# Designing an antibody against a ribonuclease P protein

The target is the ribonuclease P protein component from Chloroflexota, or possibly one domain of it: MRGEQYLTKNKQYEAVYHNGNYQAGKELVFRILPNGLDFSRCGIVVSRNVGKAVVRNKVKRRVREILGKITLHPGFDIVVIARASAAEAKYSEIKKTAEDILLRAGLLAGEYEGSSSKTD

The starting binder is an antibody Fv with heavy-chain and light-chain variable domains: VH: QVQLVQSGAEVKKPGASVKLSCKASGYTSTDYVIHWVRQAPGQSLEWLGWIIPYSDYIQYSQKFQDRVTITRDTSARTSYMELSSLRSGDTAVYFCARGDRKIPLQGPAYWGKGTLVTVSS VL: DIQMTQSPDSLAVSLGERATINCKSSQSLLEEGPPNSAVAWYQQKPGQPPKVLIYWTSQRYSGVPDRFSASGSGTDFTLTISSLQAADVAVYYCHQQFNGIYTFGQGTKVEIK

The predicted pose of the binder on its target:
């Protein structure tokens, strides 16, 4: 994800948290809400039960790295919540979980959407 | 336009299996979710599962997971649903349906006409 | 799986009058926030496949007349037909997905009184 494509305001997080569609995997939860824009935005939350600040910051940095390499279909605000199991998971396991959720949600673009089709 | 063409009606005996097909046209991507949904006469809709044809992602209904197999042939743009160990309660119209990217996570939007499967002694 | 329970099972309404269908999700409070509030509504006429009317709880799908409206939050959802027409005689289903599992309500049959 590009830096400008991150949620930065509490109201944005609250809207997605309360109204977003819930998608869960072992290490991550996604909340997904249409935003009416021509781009998507992500926010990252690390649950307090993940560990102390050092552990939470490490987990948050890894999730941010994973999301930074993903191309999303436009039009969605997304909150990604790291669960306690994320503290002990391998980077590759967290990445797999994120990609699986985004794929089944239909938000994963780029390599999966490699056709030049503009509309169905 | 998006079209989902389903195979013809089937009559089966209890204990047999049936394999239904759903051929898609009118779009170029294989990354759309294809759902299978059935409806017994006079009954509600029952979701059986979905597949994303380009990937290895398949999800089944808990009720049917032991008897349903969903597959695909991406070169033929066709999804298949096989139901095994048929019983009279499996008599139903079986629909395939595609999601719509404009309404992700909301389920099927483009529906086939359905295939009647009759299970009788 | 989530269970979706509709009420009533059938409804007879005079032409031009309001029809109201309720749907309740069995979804409980989630560990990471409130229940999923997104619901879709489908219309099915005899001998036809279902047709999507409403998505994201309250948004009309393309081509759906504005006499169809929907609302809801938490676990309680409502579809309203503000002025019933003969073309609206059908079975209506609410629908929700959770973690890739899709569930339809049992349906509500709407008839002209």
């Amino acid at each position: 994800m590009r830096g400008e494509q991150y949620l930065t305001k509490n109201k944005q997080y609250e809207a997605v948290y309360h109204n977003g569609n819930y998608q869960a995997g072992k290490e991550l939860v996604f909340r997904i809400l249409p935003n009416g824009l021509d781009f998507s935005r992500c926010g990252i939350v690390v649950s307090r039960n993940v560990g102390k600040a050092v552990v939470r910051n490490k987990v948050k940095r890894r999730v941010r790295e994973i999301l930074g390499k993903i191309t999303l279909h436009p039009g969605f605000d997304i909150v990604v919540i790291a669960r306690a199991s994320a503290a002990e998971a391998k980077y590759s396991e967290i990445k797999k979980t994120a990609e699986d959720i985004l794929l089944r949600a239909g938000l994963l673009a780029g390599e999966y959407e490699g056709s030049s089709s503009k509309t169905d | 336009q998006v079209q989902l063409v389903q195979s013809g009606a089937e009559v089966k005996k209890p204990g047999a299996s049936v394999k239904l097909s759903c051929k898609a046209s009118g779009y170029t991507s294989t990354d759309y979710v294809i759902h299978w949904v059935r409806q017994a006469p006079g009954q509600s809709l029952e979701w059986l599962g979905w597949i994303i044809p380009y990937s290895d992602y398949i999800q089944y209904s808990q009720k049917f997971q032991d008897r349903v197999t969903i597959t695909r042939d991406t070169s033929a743009r066709t999804s298949y649903m096989e139901l095994s160990s048929l019983r009279s309660g499996d008599t139903a119209v079986y629909f395939c349906a595609r999601g719509d990217r404009k309404i992700p996570l909301q389920g099927p939007a483009y529906w086939g006409k359905g295939t009647l499967v009759t299970v009788s002694s | 799986d989530i269970q979706m329970t509709q009420s009533p099972d059938s409804l007879a309404v005079s032409l031009g009058e309001r029809a109201t269908i309720n749907c309740k999700s069995s979804q409980s409070l989630l560990e990471e926030g409130p229940p999923n509030s997104a619901v879709a509504w489908y219309q099915q006429k005899p001998g036809q496949p279902p047709k999507v009317l409403i998505y994201w709880t309250s948004q009309r799908y393309s081509g759906v007349p504005d006499r169809f409206s929907a609302s809801g939050s938490g676990t309680d959802f409502t579809l309203t037909i503000s002025s019933l027409q003969a073309a609206d005689v059908a079975v209506y289903y609410c629908h929700q997905q959770f973690n890739g599992i899709y569930t339809f309500g049992q349906g509500t049959k709407v008839e002209i009184k």

Residues are numbered sequentially along each chain, without an antibody numbering scheme. At the outset, the light chain meets the target's helical Y17 and H18, the strand from N21 to A24, and nearby R31 and R83. The heavy chain covers the helix bearing target D100, L103 and R104, and reaches H73, F76 and the C-terminal tail.

Every structure and binding effect here comes from a prediction model, and none has been measured. Each design is compared with the parent sequence, meaning the best one up to that point.

## 1. Heavy-chain K102G

Q: Heavy-chain K102, in CDR-H3, has no steady contact with the target. Should K102G go into the affinity-maturation round?

A: Yes; it is predicted to boost binding, and it joins the parent sequence. The glycine only grazes target H73 and G106. Hydrogen bonds appear from heavy-chain Y57 to target R104, heavy-chain L105 to target A105, and light-chain E32 to target Y17. Heavy-chain L105 loses target I32, and light-chain Q97 loses its bond to target N21. Removing a long, unengaged side chain may let the loop settle more favorably.

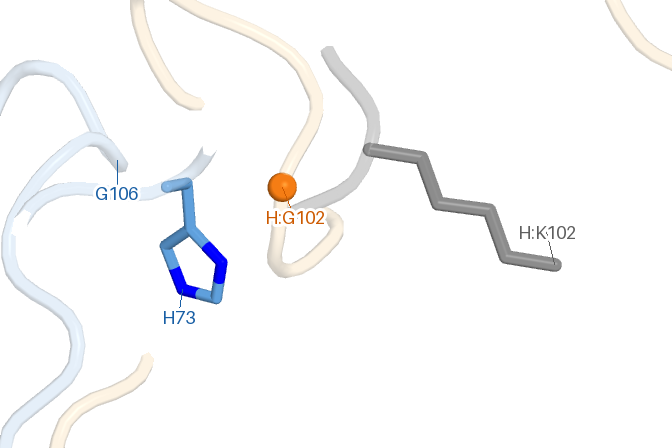
Heavy-chain K102G near target H73 and G106, with the old side chain gray, the new residue orange and target residues blue. Dashes in these pictures mark polar contacts in a single prediction; only those that persist from model to model count as bonds in the text.

## 2. Heavy-chain P104G

Q: Consider heavy-chain P104G, which replaces a CDR-H3 proline resting against target F76. Does it raise, lower or preserve predicted binding?

A: It lowers it, so the proline stays. The antibody adopts a different pose, with the glycine brushing target N19, G20 and N21. Proline restricts a backbone whereas glycine frees it, so the loop may become too flexible to hold its place.

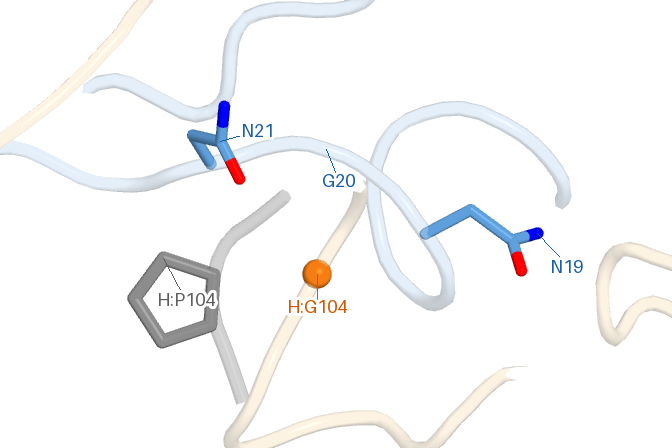
Heavy-chain P104G with target N19, G20 and N21.

## 3. Heavy-chain G102P with light-chain G33R and N36S

Q: Heavy-chain G102 grazes target H73 and G106. In CDR-L1, light-chain G33 skims target Y17 and R31, while light-chain N36 lies against target N21 and hydrogen-bonds to it. If G102P, G33R and N36S were made, would binding suffer?

A: Yes, it is predicted to suffer badly, and all three are dropped. The model cannot place the antibody reliably. Replacing two glycines could strain the loops, and serine may fall short of asparagine's partner, but the effects cannot be separated.

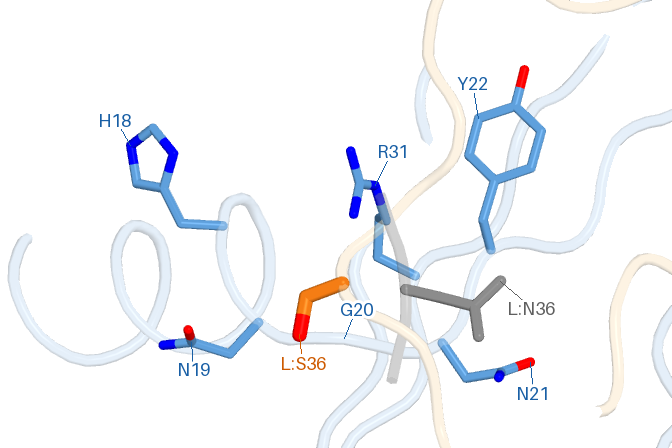
Light-chain N36S beside target H18 to Y22 and R31.

## 4. Heavy-chain G102S and P104M with light-chain E32Y

Q: Heavy-chain G102 lightly contacts target H73 and G106, and heavy-chain P104 meets target F76. Light-chain E32 forms a salt bridge with target R83, hydrogen-bonds to Y22, touches V29 and makes backbone bonds to Y17 and R31. Should G102S, P104M and E32Y go forward?

A: No; together they seem to undermine modelled binding severely, leaving no trustworthy pose. Tyrosine cannot supply glutamate's charge to target R83, which makes E32Y a plausible cause, although the CDR-H3 substitutions may also contribute.

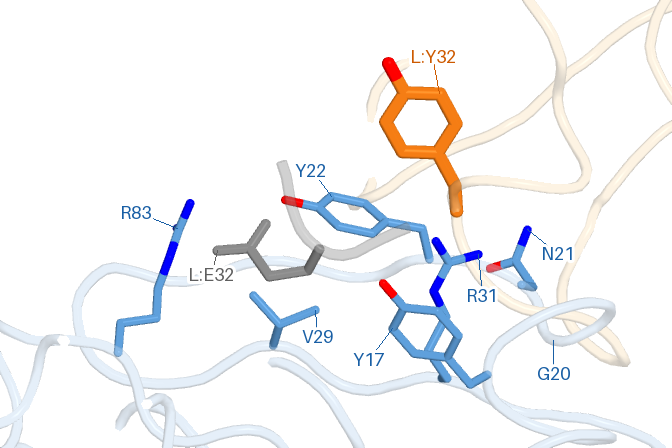
Light-chain E32Y among target Y17, Y22, V29, R31 and R83.

## 5. Heavy-chain D31R

Q: Consider heavy-chain D31R, in CDR-H1, where the aspartate leans on target L103. Does predicted binding rise, fall or hold?

A: It rises, and D31R enters the parent sequence. Arginine leans on the same leucine, so the contacts do not explain the gain. Reversing the charge may suit the nearby acidic target E111, though no steady salt bridge appears.

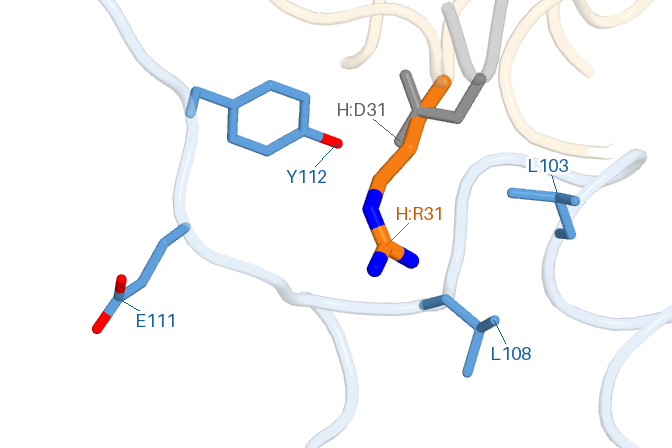
Heavy-chain D31R with target L103, L108, E111 and Y112.

## 6. Heavy-chain Y32R

Q: Heavy-chain Y32, in CDR-H1, has no lasting target contact in the current parent sequence. If Y32R were made, would binding suffer?

A: No, it is expected to hold steady, and the parent sequence is unchanged. The arginine forms a salt bridge with target E113. Heavy-chain Y27 and light-chain N36 gain hydrogen bonds to the backbones of target Y112 and G20, respectively, while light-chain W56 loses target F76. An exposed salt bridge may barely repay the cost of displacing water.

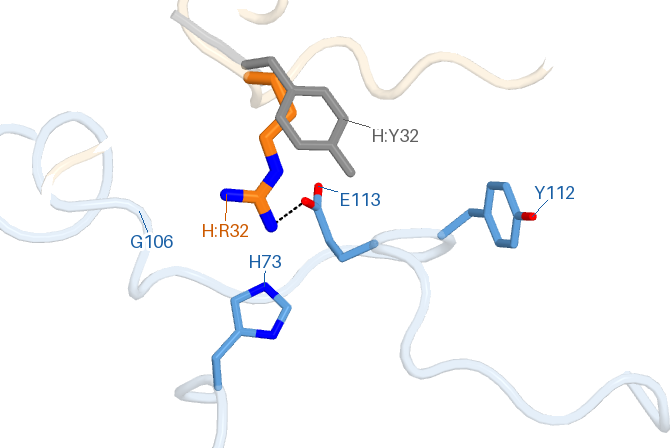
Heavy-chain Y32R with target H73, G106, Y112 and E113.

## 7. Heavy-chain S29A

Q: Heavy-chain S29, also in CDR-H1, makes no consistent target contact. Should S29A be included?

A: No; it is predicted to weaken binding. Alanine makes no steady contact either, but heavy-chain I52 loses target R104 and heavy-chain Q106 loses target G106. The serine hydroxyl may help organize the antibody's own loops.

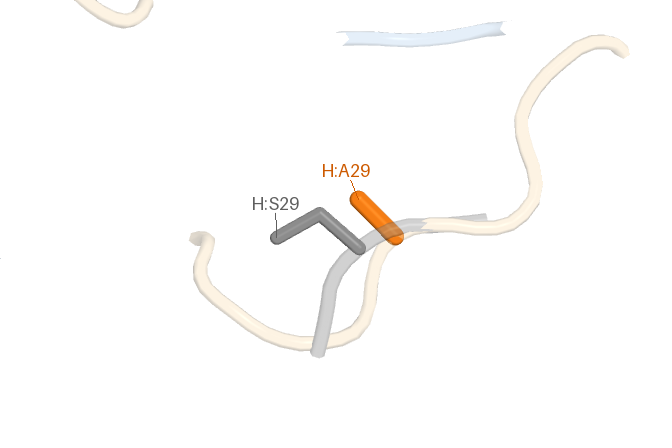
Heavy-chain S29A, with no target residue near enough to be drawn.

## 8. Heavy-chain R101E

Q: Consider heavy-chain R101E, replacing a CDR-H3 arginine that lies against target H73. What happens to predicted binding?

A: It falls, and the arginine is retained. Glutamate only brushes target H73, G106 and L108. New contacts elsewhere do not compensate: heavy-chain V33 meets target R104, heavy-chain S55 bonds to target D100, and light-chain N36 bonds to target N21. Negative charge may be unwelcome near target E113, which paired with this arginine in the starting design.

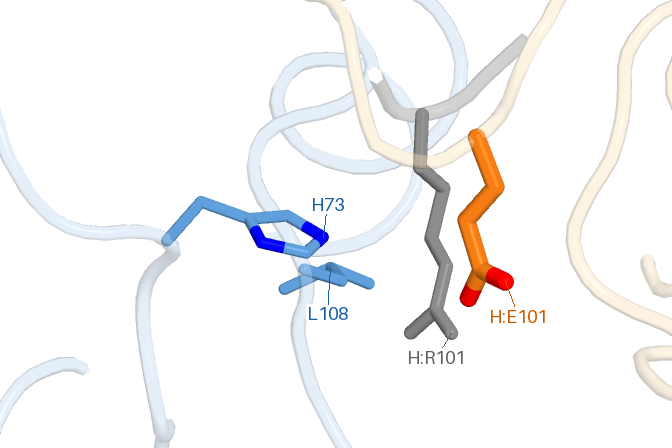
Heavy-chain R101E near target H73 and L108.

## 9. Heavy-chain P104R

Q: Heavy-chain P104 still rests on target F76. If P104R were made, would binding suffer?

A: No, computed binding stays about level, so the parent sequence stands. Arginine finds no steady partner, but heavy-chain I103 takes over the contact with target F76, and heavy-chain R31 forms a salt bridge with target E111. Proline thus appears replaceable, perhaps because arginine leaves the backbone less flexible than glycine does.

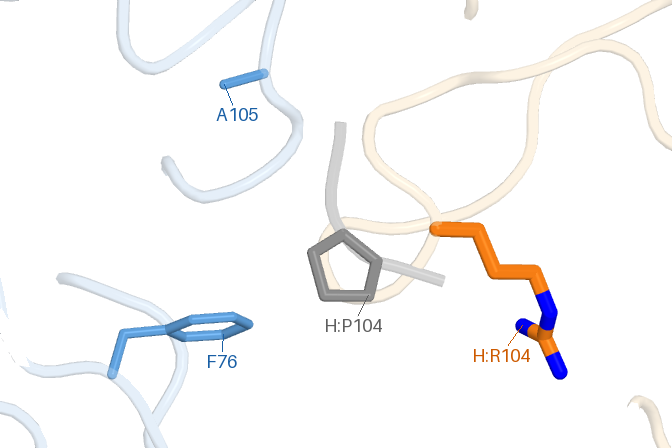
Heavy-chain P104R with target F76 and A105.

## 10. Light-chain N99W

Q: Light-chain N99, in CDR-L3, sits against target A24 and hydrogen-bonds to its backbone. Should N99W go into the round?

A: No; predicted binding drops sharply, and no reliable complex emerges. Tryptophan is probably too bulky to reproduce the small amide's close approach to the target strand.

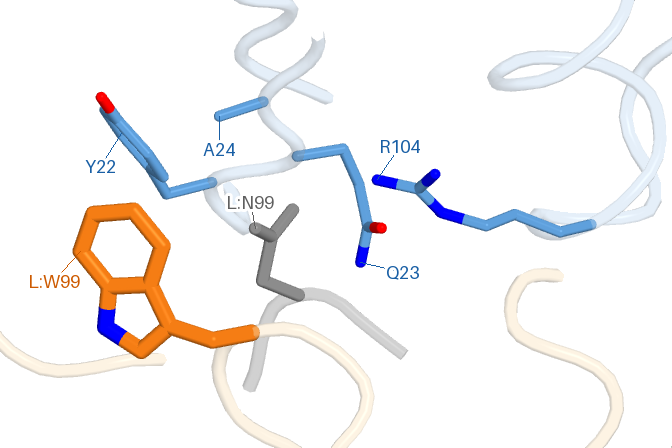
Light-chain N99W with target Y22, Q23, A24 and R104.

## 11. Heavy-chain R101I

Q: Consider heavy-chain R101I, at the position that contacts target H73. Does it raise, lower or preserve modelled binding?

A: It preserves it, without displacing the parent sequence. Isoleucine hydrogen-bonds to target H73 through its backbone. Positive charge therefore seems dispensable here, and the trouble with glutamate more likely comes from its negative charge.

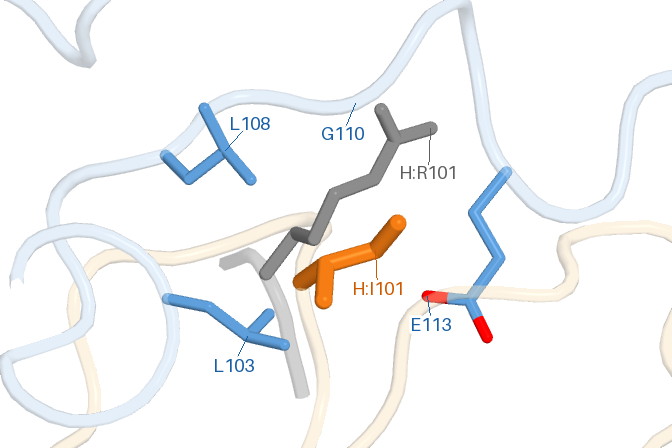
Heavy-chain R101I with target L103, L108, G110 and E113.

## 12. Light-chain N99Y

Q: If light-chain N99, with its packing and hydrogen bond at target A24, became tyrosine, would binding suffer?

A: Yes, the predicted loss is large, and N99Y is set aside. The model again finds no dependable placement. Both tyrosine and tryptophan can donate a hydrogen bond, which suggests that size and geometry matter here.

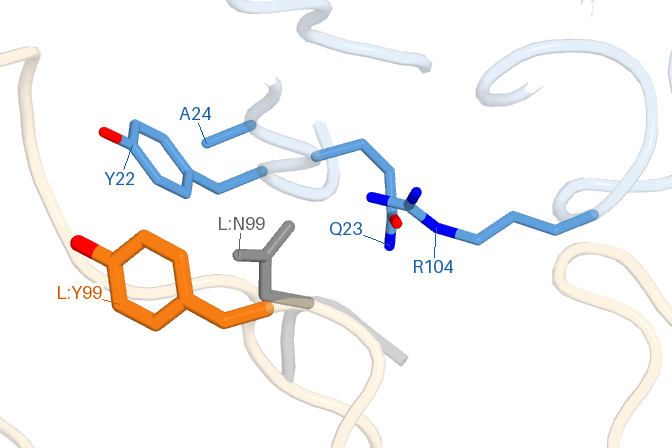
Light-chain N99Y with target Y22, Q23, A24 and R104.

## 13. Heavy-chain R101V with light-chain S37K and F98L

Q: Heavy-chain R101 contacts target H73, light-chain S37 in CDR-L1 just reaches target N21, and light-chain F98 in CDR-L3 lies against target Y22. Should R101V, S37K and F98L advance?

A: No; they are predicted to impair binding greatly, and the pose becomes uncertain. Since valine resembles the tolerated isoleucine, suspicion falls on the light chain, where lysine could crowd target N21 and leucine removes an aromatic partner for target Y22. Neither substitution is tested alone.

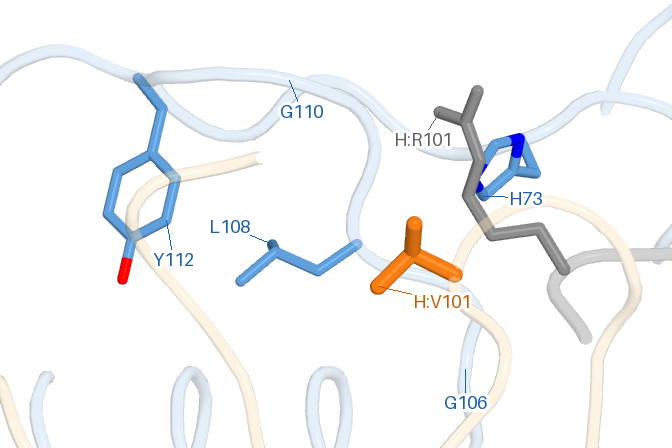
Heavy-chain R101V with target H73, G106, L108, G110 and Y112.

## 14. Heavy-chain S29V

Q: Consider heavy-chain S29V, at the serine with no steady target partner. Which way, if either, does predicted binding move?

A: Down, so serine remains. Valine gains no lasting contact, while heavy-chain R31 loses target L103 and light-chain W56 loses target F76. Alanine and valine both lack a hydroxyl, consistent with an indirect structural role for serine.

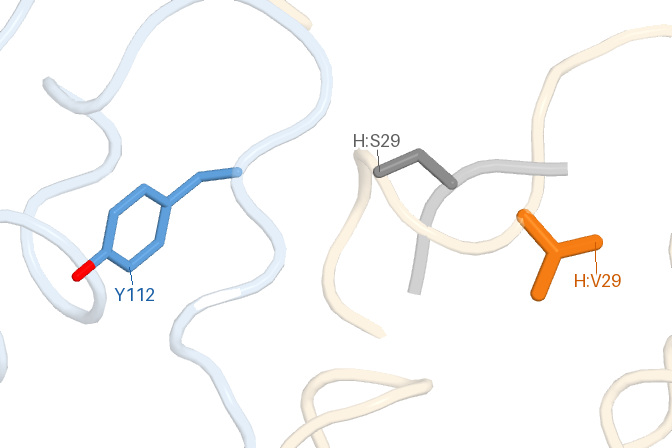
Heavy-chain S29V with target Y112.

## 15. Heavy-chain Y27R and Y32R with light-chain P35I

Q: Heavy-chain Y27 and Y32, in CDR-H1, lack steady target contacts, and light-chain P35, in CDR-L1, grazes target R31. If Y27R, Y32R and P35I were made, would binding suffer?

A: No, it is predicted to improve, and all three are kept. Heavy-chain R27 rests on target T119, R32 skims target D120, and heavy-chain R98 gains a salt bridge to D120. Light-chain I35 forms a backbone-to-backbone hydrogen bond with target Y22, and light-chain N36 gains bonds to the backbones of target H18 and G20. Light-chain W56 loses target F76.

Replacing proline frees a backbone NH, and the arginines may attract the tail's acidic end. Y32R alone makes little difference, but the gain cannot be assigned to any one substitution.

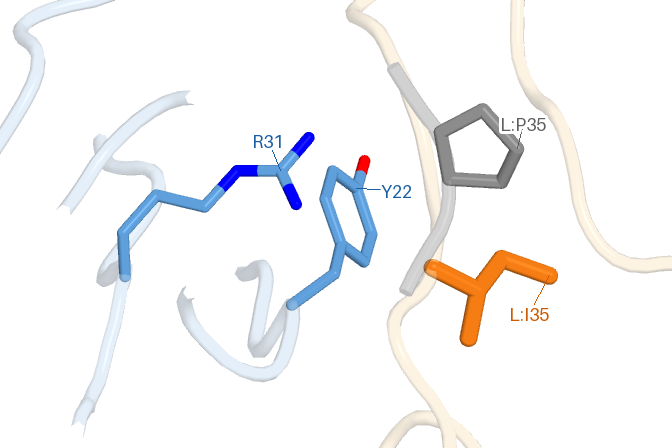
Light-chain P35I with target Y22 and R31.

## The resulting antibody

The best design overall is design 15, carrying heavy-chain Y27R, D31R, Y32R and K102G with light-chain P35I. Its interface is modelled confidently, and its predicted binding is far better than that of the starting antibody.

Its sequence is: VH: QVQLVQSGAEVKKPGASVKLSCKASGRTSTRRVIHWVRQAPGQSLEWLGWIIPYSDYIQYSQKFQDRVTITRDTSARTSYMELSSLRSGDTAVYFCARGDRGIPLQGPAYWGKGTLVTVSS VL: DIQMTQSPDSLAVSLGERATINCKSSQSLLEEGPINSAVAWYQQKPGQPPKVLIYWTSQRYSGVPDRFSASGSGTDFTLTISSLQAADVAVYYCHQQFNGIYTFGQGTKVEIK

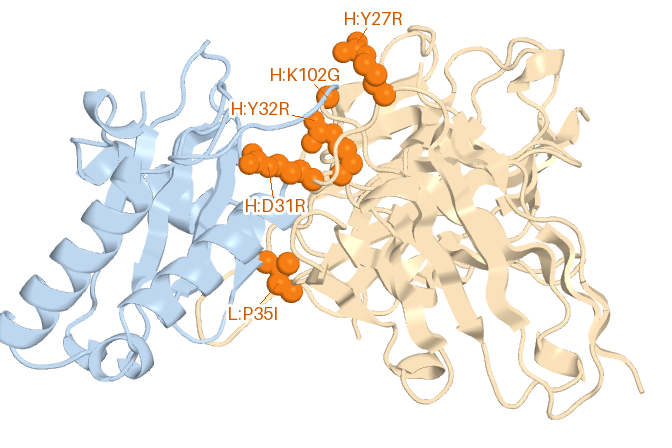
The whole complex, with the target pale blue, the antibody pale orange and side chains that differ from the start as orange spheres.

## What this target wants

Along target H18 to A24, the predictions favor closely fitted hydrogen bonds, many to the backbone, from light-chain I35, N36 and N99. They also favor keeping aromatic light-chain F98 against target Y22 and acidic light-chain E32 opposite target R83, although these two are changed only in combination with other substitutions.

Around target L103 to G106, the modelled interface rests on heavy-chain W50, I52, Y57, L105 and Q106, which supply aromatic and aliphatic packing and several hydrogen bonds. Glycine is favored over lysine at heavy-chain 102. Arginine is favored over aspartate at heavy-chain 31, and a more basic CDR-H1 appears to suit the target's tail from E111 to D120.

The predictions argue against large aromatics at light-chain 99, negative charge at heavy-chain 101, glycine at heavy-chain 104, and alanine or valine at heavy-chain 29, where serine seems to matter even without a steady target contact.